# Mutating a minibinder against PTS sugar transporter subunit IIB

The target is PTS sugar transporter subunit IIB from the Terrabacteria group.

Target sequence: MNILLACSSGMSTSLVVKKMQEAAAKRNLECKIWAVAQDKVEEEMKKADVLLIGPQMRFLKQKFETMAKEIGINMDIIKPMDYGRCDGNAILDAAIDLIKE

Starting minibinder: DELEFARLMARISFANVEGMDFGNKDQIENSMETVKEVIEEFKSNKKGLKEYRKVFLKLVKEFLASLEKEGERKVVREMMEGFIKIFDKFEN

This is the structural model for those sequences.
Amino acid sequence: MNILLACSSGMSTSLVVKKMQEAAAKRNLECKIWAVAQDKVEEEMKKADVLLIGPQMRFLKQKFETMAKEIGINMDIIKPMDYGRCDGNAILDAAIDLIKE
Amino acid sequence: DELEFARLMARISFANVEGMDFGNKDQIENSMETVKEVIEEFKSNKKGLKEYRKVFLKLVKEFLASLEKEGERKVVREMMEGFIKIFDKFEN
């Protein structure tokens, strides 16, 4: 399963991706998890099963929601508390739930 | 650290204010909803909530002072007043 994160800043999002990858490995899940800057999302989301956006980019929700609907994938905003805690398990769970919908 | 987490949450909320299209009322309303969500997460943590409010409003005030366009300053000023009302309602 392919999980794309959209980020506005590299440092915090990189740790989130690492924590999600660690959670997936612990579960023996084959996941591709990566993050791109806002201007790369439209191209990269075509390769993804789900789009998660960082809470700092919530103001772009409608834009990405429209794009996601056009290509037939689900999207959501990473919960601010999960992002702030770098809770890779919770964010991975949210991504998996969105894929299964 | 509990206070550093509150400061991080304040910077996240402020990023949404700084990055928005001030002509887009949906984005303005979303910023109000974000603040309400953070308050709910801090409802059992008075120290964290006080720090979140302090840092968030400081960032908004500094941003307001940096804006040159009258139309943008008016919108951000009104948003700040709205944020203050939200914070004040939580005390009830």

All structures and effects on binding here are a model's best guesses, computed rather than measured.

## F5L + G23N

Binder F5, in helix 1, rested against target M81, G84 and R85, while the loop residue G23 made no lasting contact. The design was expected to be a much stronger binder and became the parent. L5 kept the same partners and N23 stayed clear of the target. Leucine may fit this helical patch more easily than a rigid ring, though the loop mutation could also have contributed.

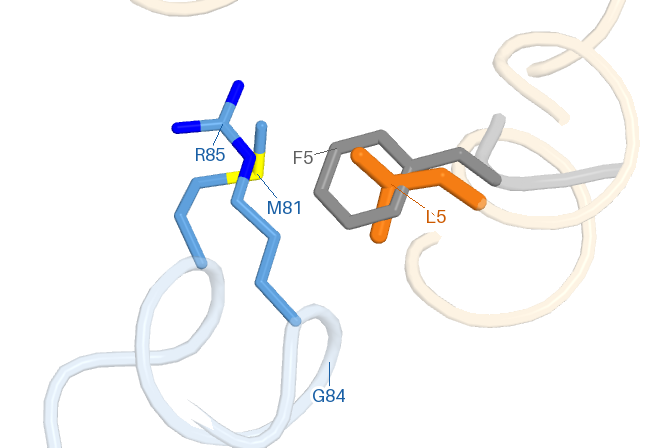
F5L beside target M81, G84 and R85, with the old side chain gray, the new one orange and target residues blue. Here and below, any dashes link polar atoms that lie close in one sampled model; the text follows the consensus of the predictions, so the two can differ.

## I12L

Binder I12 nestled against target P55, Q56 and Y83. Leucine here was expected to reduce affinity sharply, so the parent stayed. The model could not place the binder reliably. Since the two residues are equally large and similarly greasy, the site probably favors isoleucine's shape, which branches closer to the backbone.

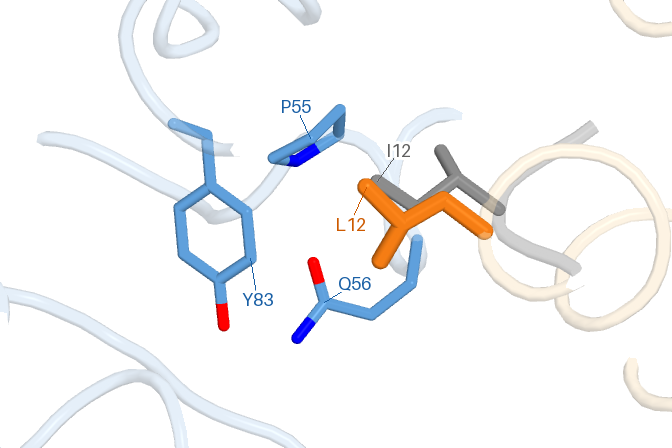
I12L with target P55, Q56 and Y83.

## L8W + E41R

Binder L8 lay over target G84, and E41 in helix 2 touched target M81. A far weaker binder was expected, and the pair was dropped. No dependable binding position emerged. Tryptophan may be too bulky against G84, or arginine may be repelled by nearby target R85.

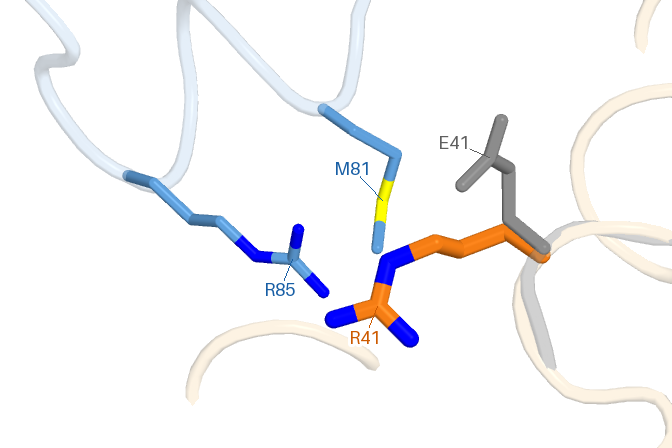
E41R laid onto the parent's pose, with target M81 and R85.

## N16D

Binder N16 hydrogen-bonded to the target backbone at P55, R58 and F59. Aspartate was expected to reduce affinity greatly and was not kept. The modelled complex became uncertain. Aspartate has nearly asparagine's shape but lacks its hydrogen-donating amide, so it probably could not satisfy backbone carbonyls in this loop.

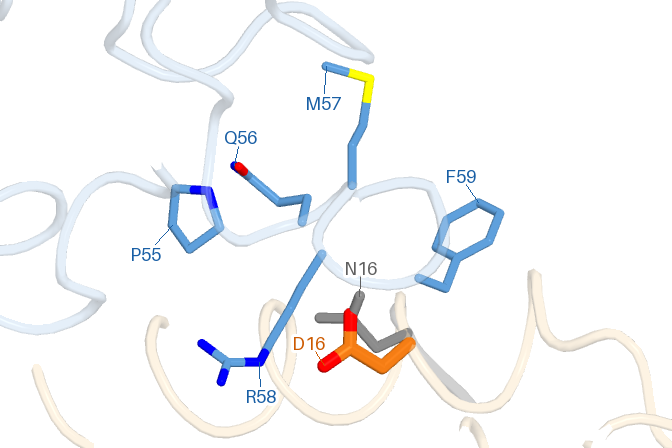
N16D laid onto the parent's pose, with the target loop from P55 to F59.

## E91L

Binder E91, in helix 4, had no regular partner on the target. The mutation was expected to enhance affinity and was carried forward.

L91 also stayed off the interface, but contacts shifted elsewhere. Binder M20 met target F59, N30 hydrogen-bonded to target Q62, and E37 reached target P80. Meanwhile, binder N16 stopped leaning on R58, and Q27 lost its bond to the F59 backbone. Any benefit was presumably indirect.

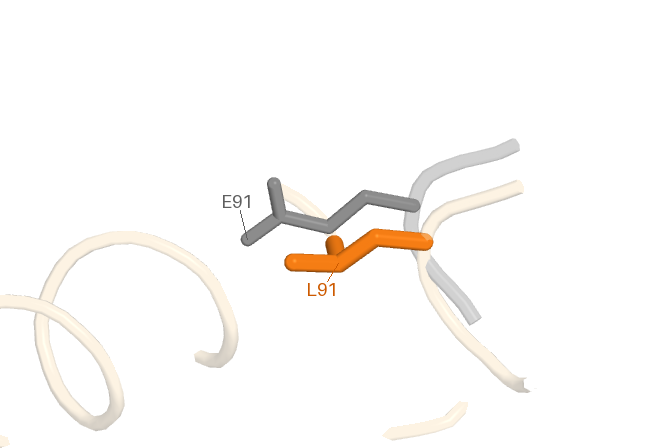
E91L, with no target residue close enough to draw.

## I12L + F42L

Binder I12 sat against target P55, Q56 and Y83, and F42 against target M81. This design was expected to be a much weaker binder and was set aside. Its placement was unreliable, as with I12L alone, so it revealed little about F42L.

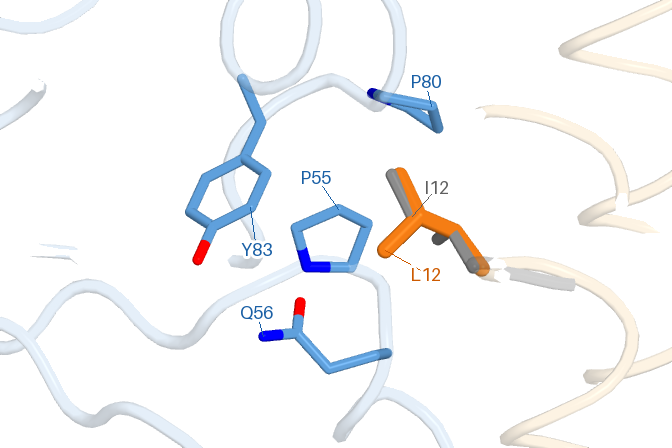
I12L with target P55, Q56, P80 and Y83.

## Q27I

Binder Q27, in helix 2, leaned on target F59. A large drop in affinity was expected, leaving the parent in place. I27 no longer held contact with the target. Binder N16 and M20 also stopped resting on F59, and D26 left target Q62. The shorter, branched side chain may have loosened this whole edge of the interface.

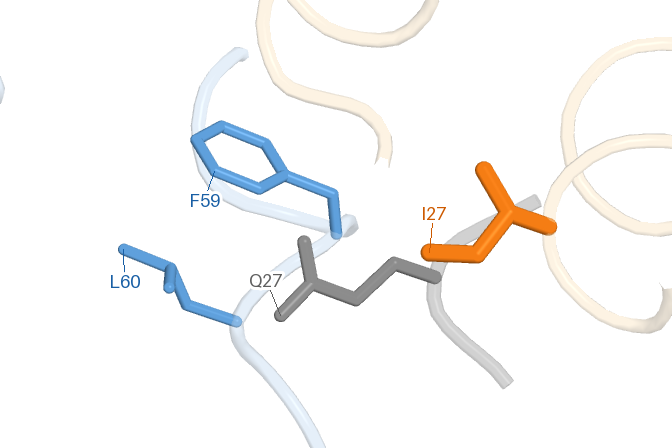
Q27I with target F59 and L60.

## V38I

Binder V38 touched target P80. Isoleucine was expected to leave affinity about the same and was not adopted. I38 still met P80, although binder N16 no longer rested against target F59. The site seemed to tolerate an extra carbon without rewarding it.

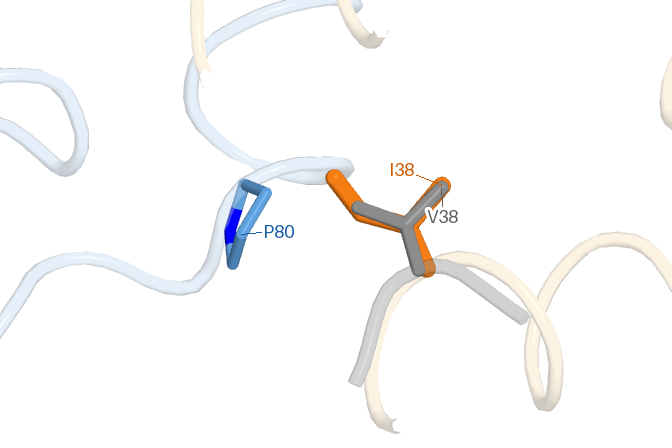
V38I with target P80.

## N16S + F63K

Binder N16 bonded to the backbone of target P55, R58 and F59, while F63 in helix 3 made no consistent contact. Together the mutations were expected to reduce affinity substantially, and neither was kept.

S16 only grazed target Q56, R58 and F59, and K63 stayed away. Binder T34 gained a hydrogen bond to R58, but M20 left F59 and E37 left P80. Serine was probably too short to replace the amide, and F63K may also have disturbed the binder's fold.

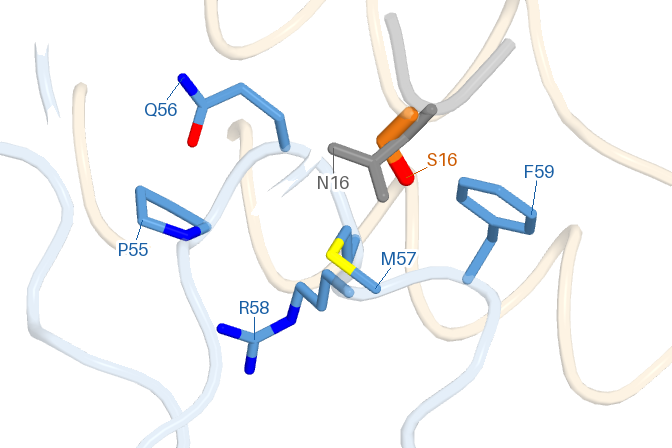
N16S with the target loop from P55 to F59.

## A15N + F42Y

Binder A15 touched target Q56, and F42 touched target M81. The result was expected to be a stronger binder, making it the new parent. Both new residues kept those partners, and binder N30 gained a hydrogen bond to the backbone of target R58. Asparagine may suit polar Q56, and tyrosine preserved the ring beside M81, but their contributions could not be separated.

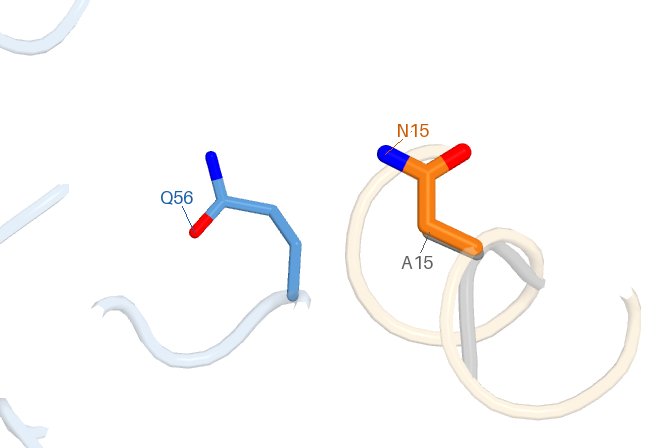
A15N with target Q56.

## L5F + E33W

Binder L5 contacted target M81, G84 and R85, while E33 only brushed target R58. Much weaker binding was expected, so the parent stood. The model found no convincing complex. The starting design had docked with F5, which casts some suspicion on the bulky tryptophan, though neither mutation was tested alone.

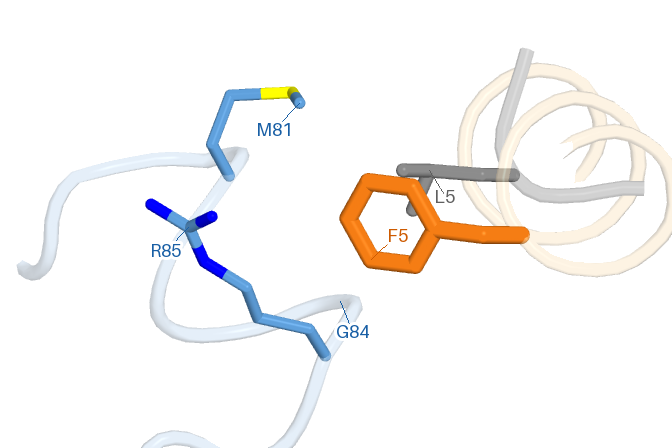
L5F with target M81, G84 and R85.

## N15Q + E37G

Binder N15 lay against target Q56, and E37 formed a salt bridge with target R58 while touching P80. The pair was expected to reduce affinity steeply and was discarded. The binder's position became uncertain. Glycine removes the charge partner for R58 and tends to destabilize helices, a plausible cause, although the longer Q15 may also have fitted poorly.

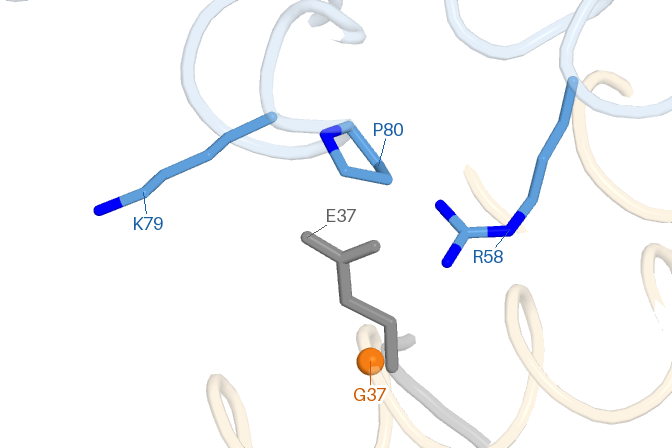
E37G with target R58, K79 and P80.

## G19K + F22K

Binder G19, in helix 1, made only glancing contact with target F59, and the loop residue F22 had no stable partner. These mutations were expected to enhance affinity, and both joined the parent.

K19 lay against F59, K22 stayed off the target, and binder N15 gained a hydrogen bond to the backbone of target Q56. Lysine's long hydrocarbon stem can cover an aromatic ring, and it favors a helix more than glycine does. Either effect may have helped, as may F22K.

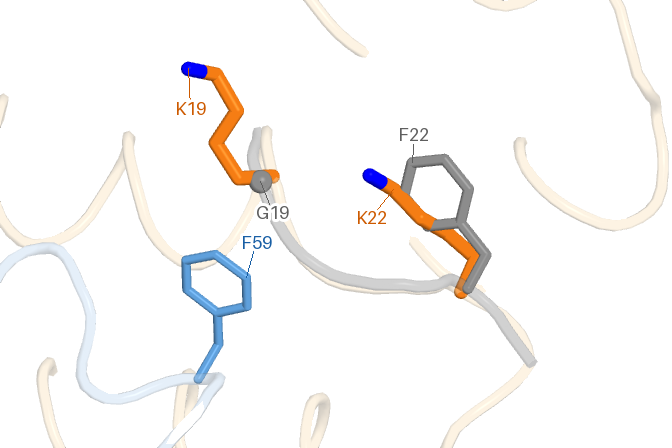
G19K + F22K, shown with target F59.

## M9P + T34S

Binder M9 rested on target P80 and M81, while T34 skimmed target P55 and R58. The design was expected to be a far weaker binder and went no further. No trustworthy docking was found. Proline likely disrupted helix 1 and removed methionine's reach, though T34S was not tested separately.

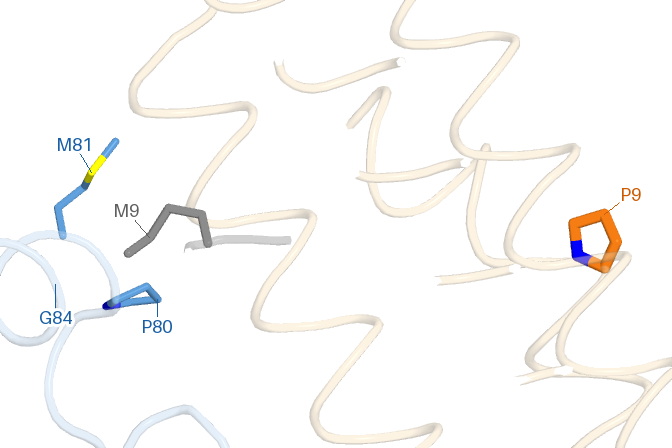
M9P laid onto the parent's pose, with target P80, M81 and G84.

## N16Y + D26E

Binder N16 bonded to the backbone of target P55, R58 and F59, and D26 touched target Q62. The mutations were expected to reduce affinity heavily and were left behind. The model could not settle on a complex. D26E may have contributed, but tyrosine, like aspartate and serine, lacks the amide this loop appeared to favor.

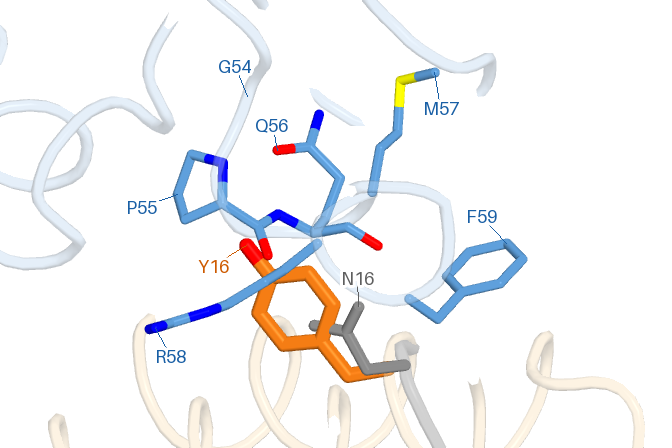
N16Y laid onto the parent's pose, with target G54 through F59.

## R11M + V38S

Binder R11 lightly brushed target M11, and V38 rested on target P80. A much weaker binder was expected, so the parent remained. The new methionine still only grazed target M11, S38 scarcely reached P80, and binder E41 gained a hydrogen bond to the backbone of target M81. Since valine and isoleucine both served at 38, lost hydrophobic contact is a likely cause, though R11M may have contributed.

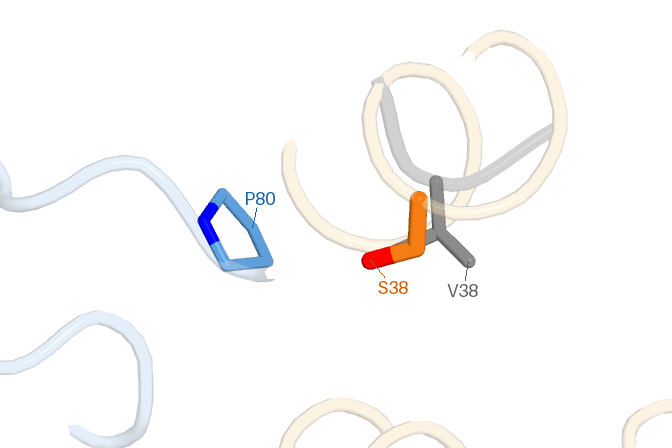
V38S with target P80.

## The best design

The best design carried F5L + A15N + G19K + F22K + G23N + F42Y + E91L. It was expected to be a much stronger binder than the start, with a confidently modelled interface.

Final sequence: DELELARLMARISFNNVEKMDKNNKDQIENSMETVKEVIEEYKSNKKGLKEYRKVFLKLVKEFLASLEKEGERKVVREMMEGFIKIFDKFLN

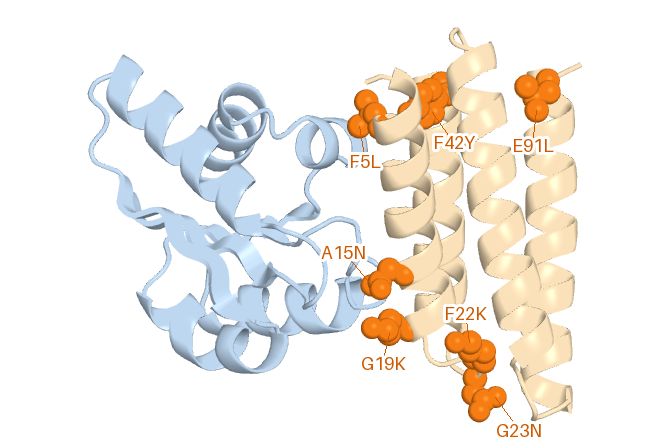
The final complex, with the target pale blue, the binder pale orange and side chains that differ from the start as orange spheres.

## What this target wants

The predictions favored hydrophobic side chains along helix 1: leucine at binder positions 5 and 8 against target G84 and its neighbors, methionine at 9 against P80 and M81, and isoleucine at 12 against P55, Q56 and Y83. On helix 2, valine or isoleucine at 38 covered P80, and an aromatic residue at 42 met M81.

Along the target loop from P55 to F59, they favored amides that bond to the backbone, above all binder N16, supported by N15 and N30. The long side chains of binder K19, M20 and Q27 surrounded target F59, and acidic E37 paired with target R58.

The clearest mutations to avoid were I12L, N16D and Q27I, each predicted to be very costly alone. With less certainty, because they came in pairs, the predictions also disfavored serine or tyrosine at 16, tryptophan at 8 or 33, proline at 9, glycine at 37, serine at 38 and arginine at 41.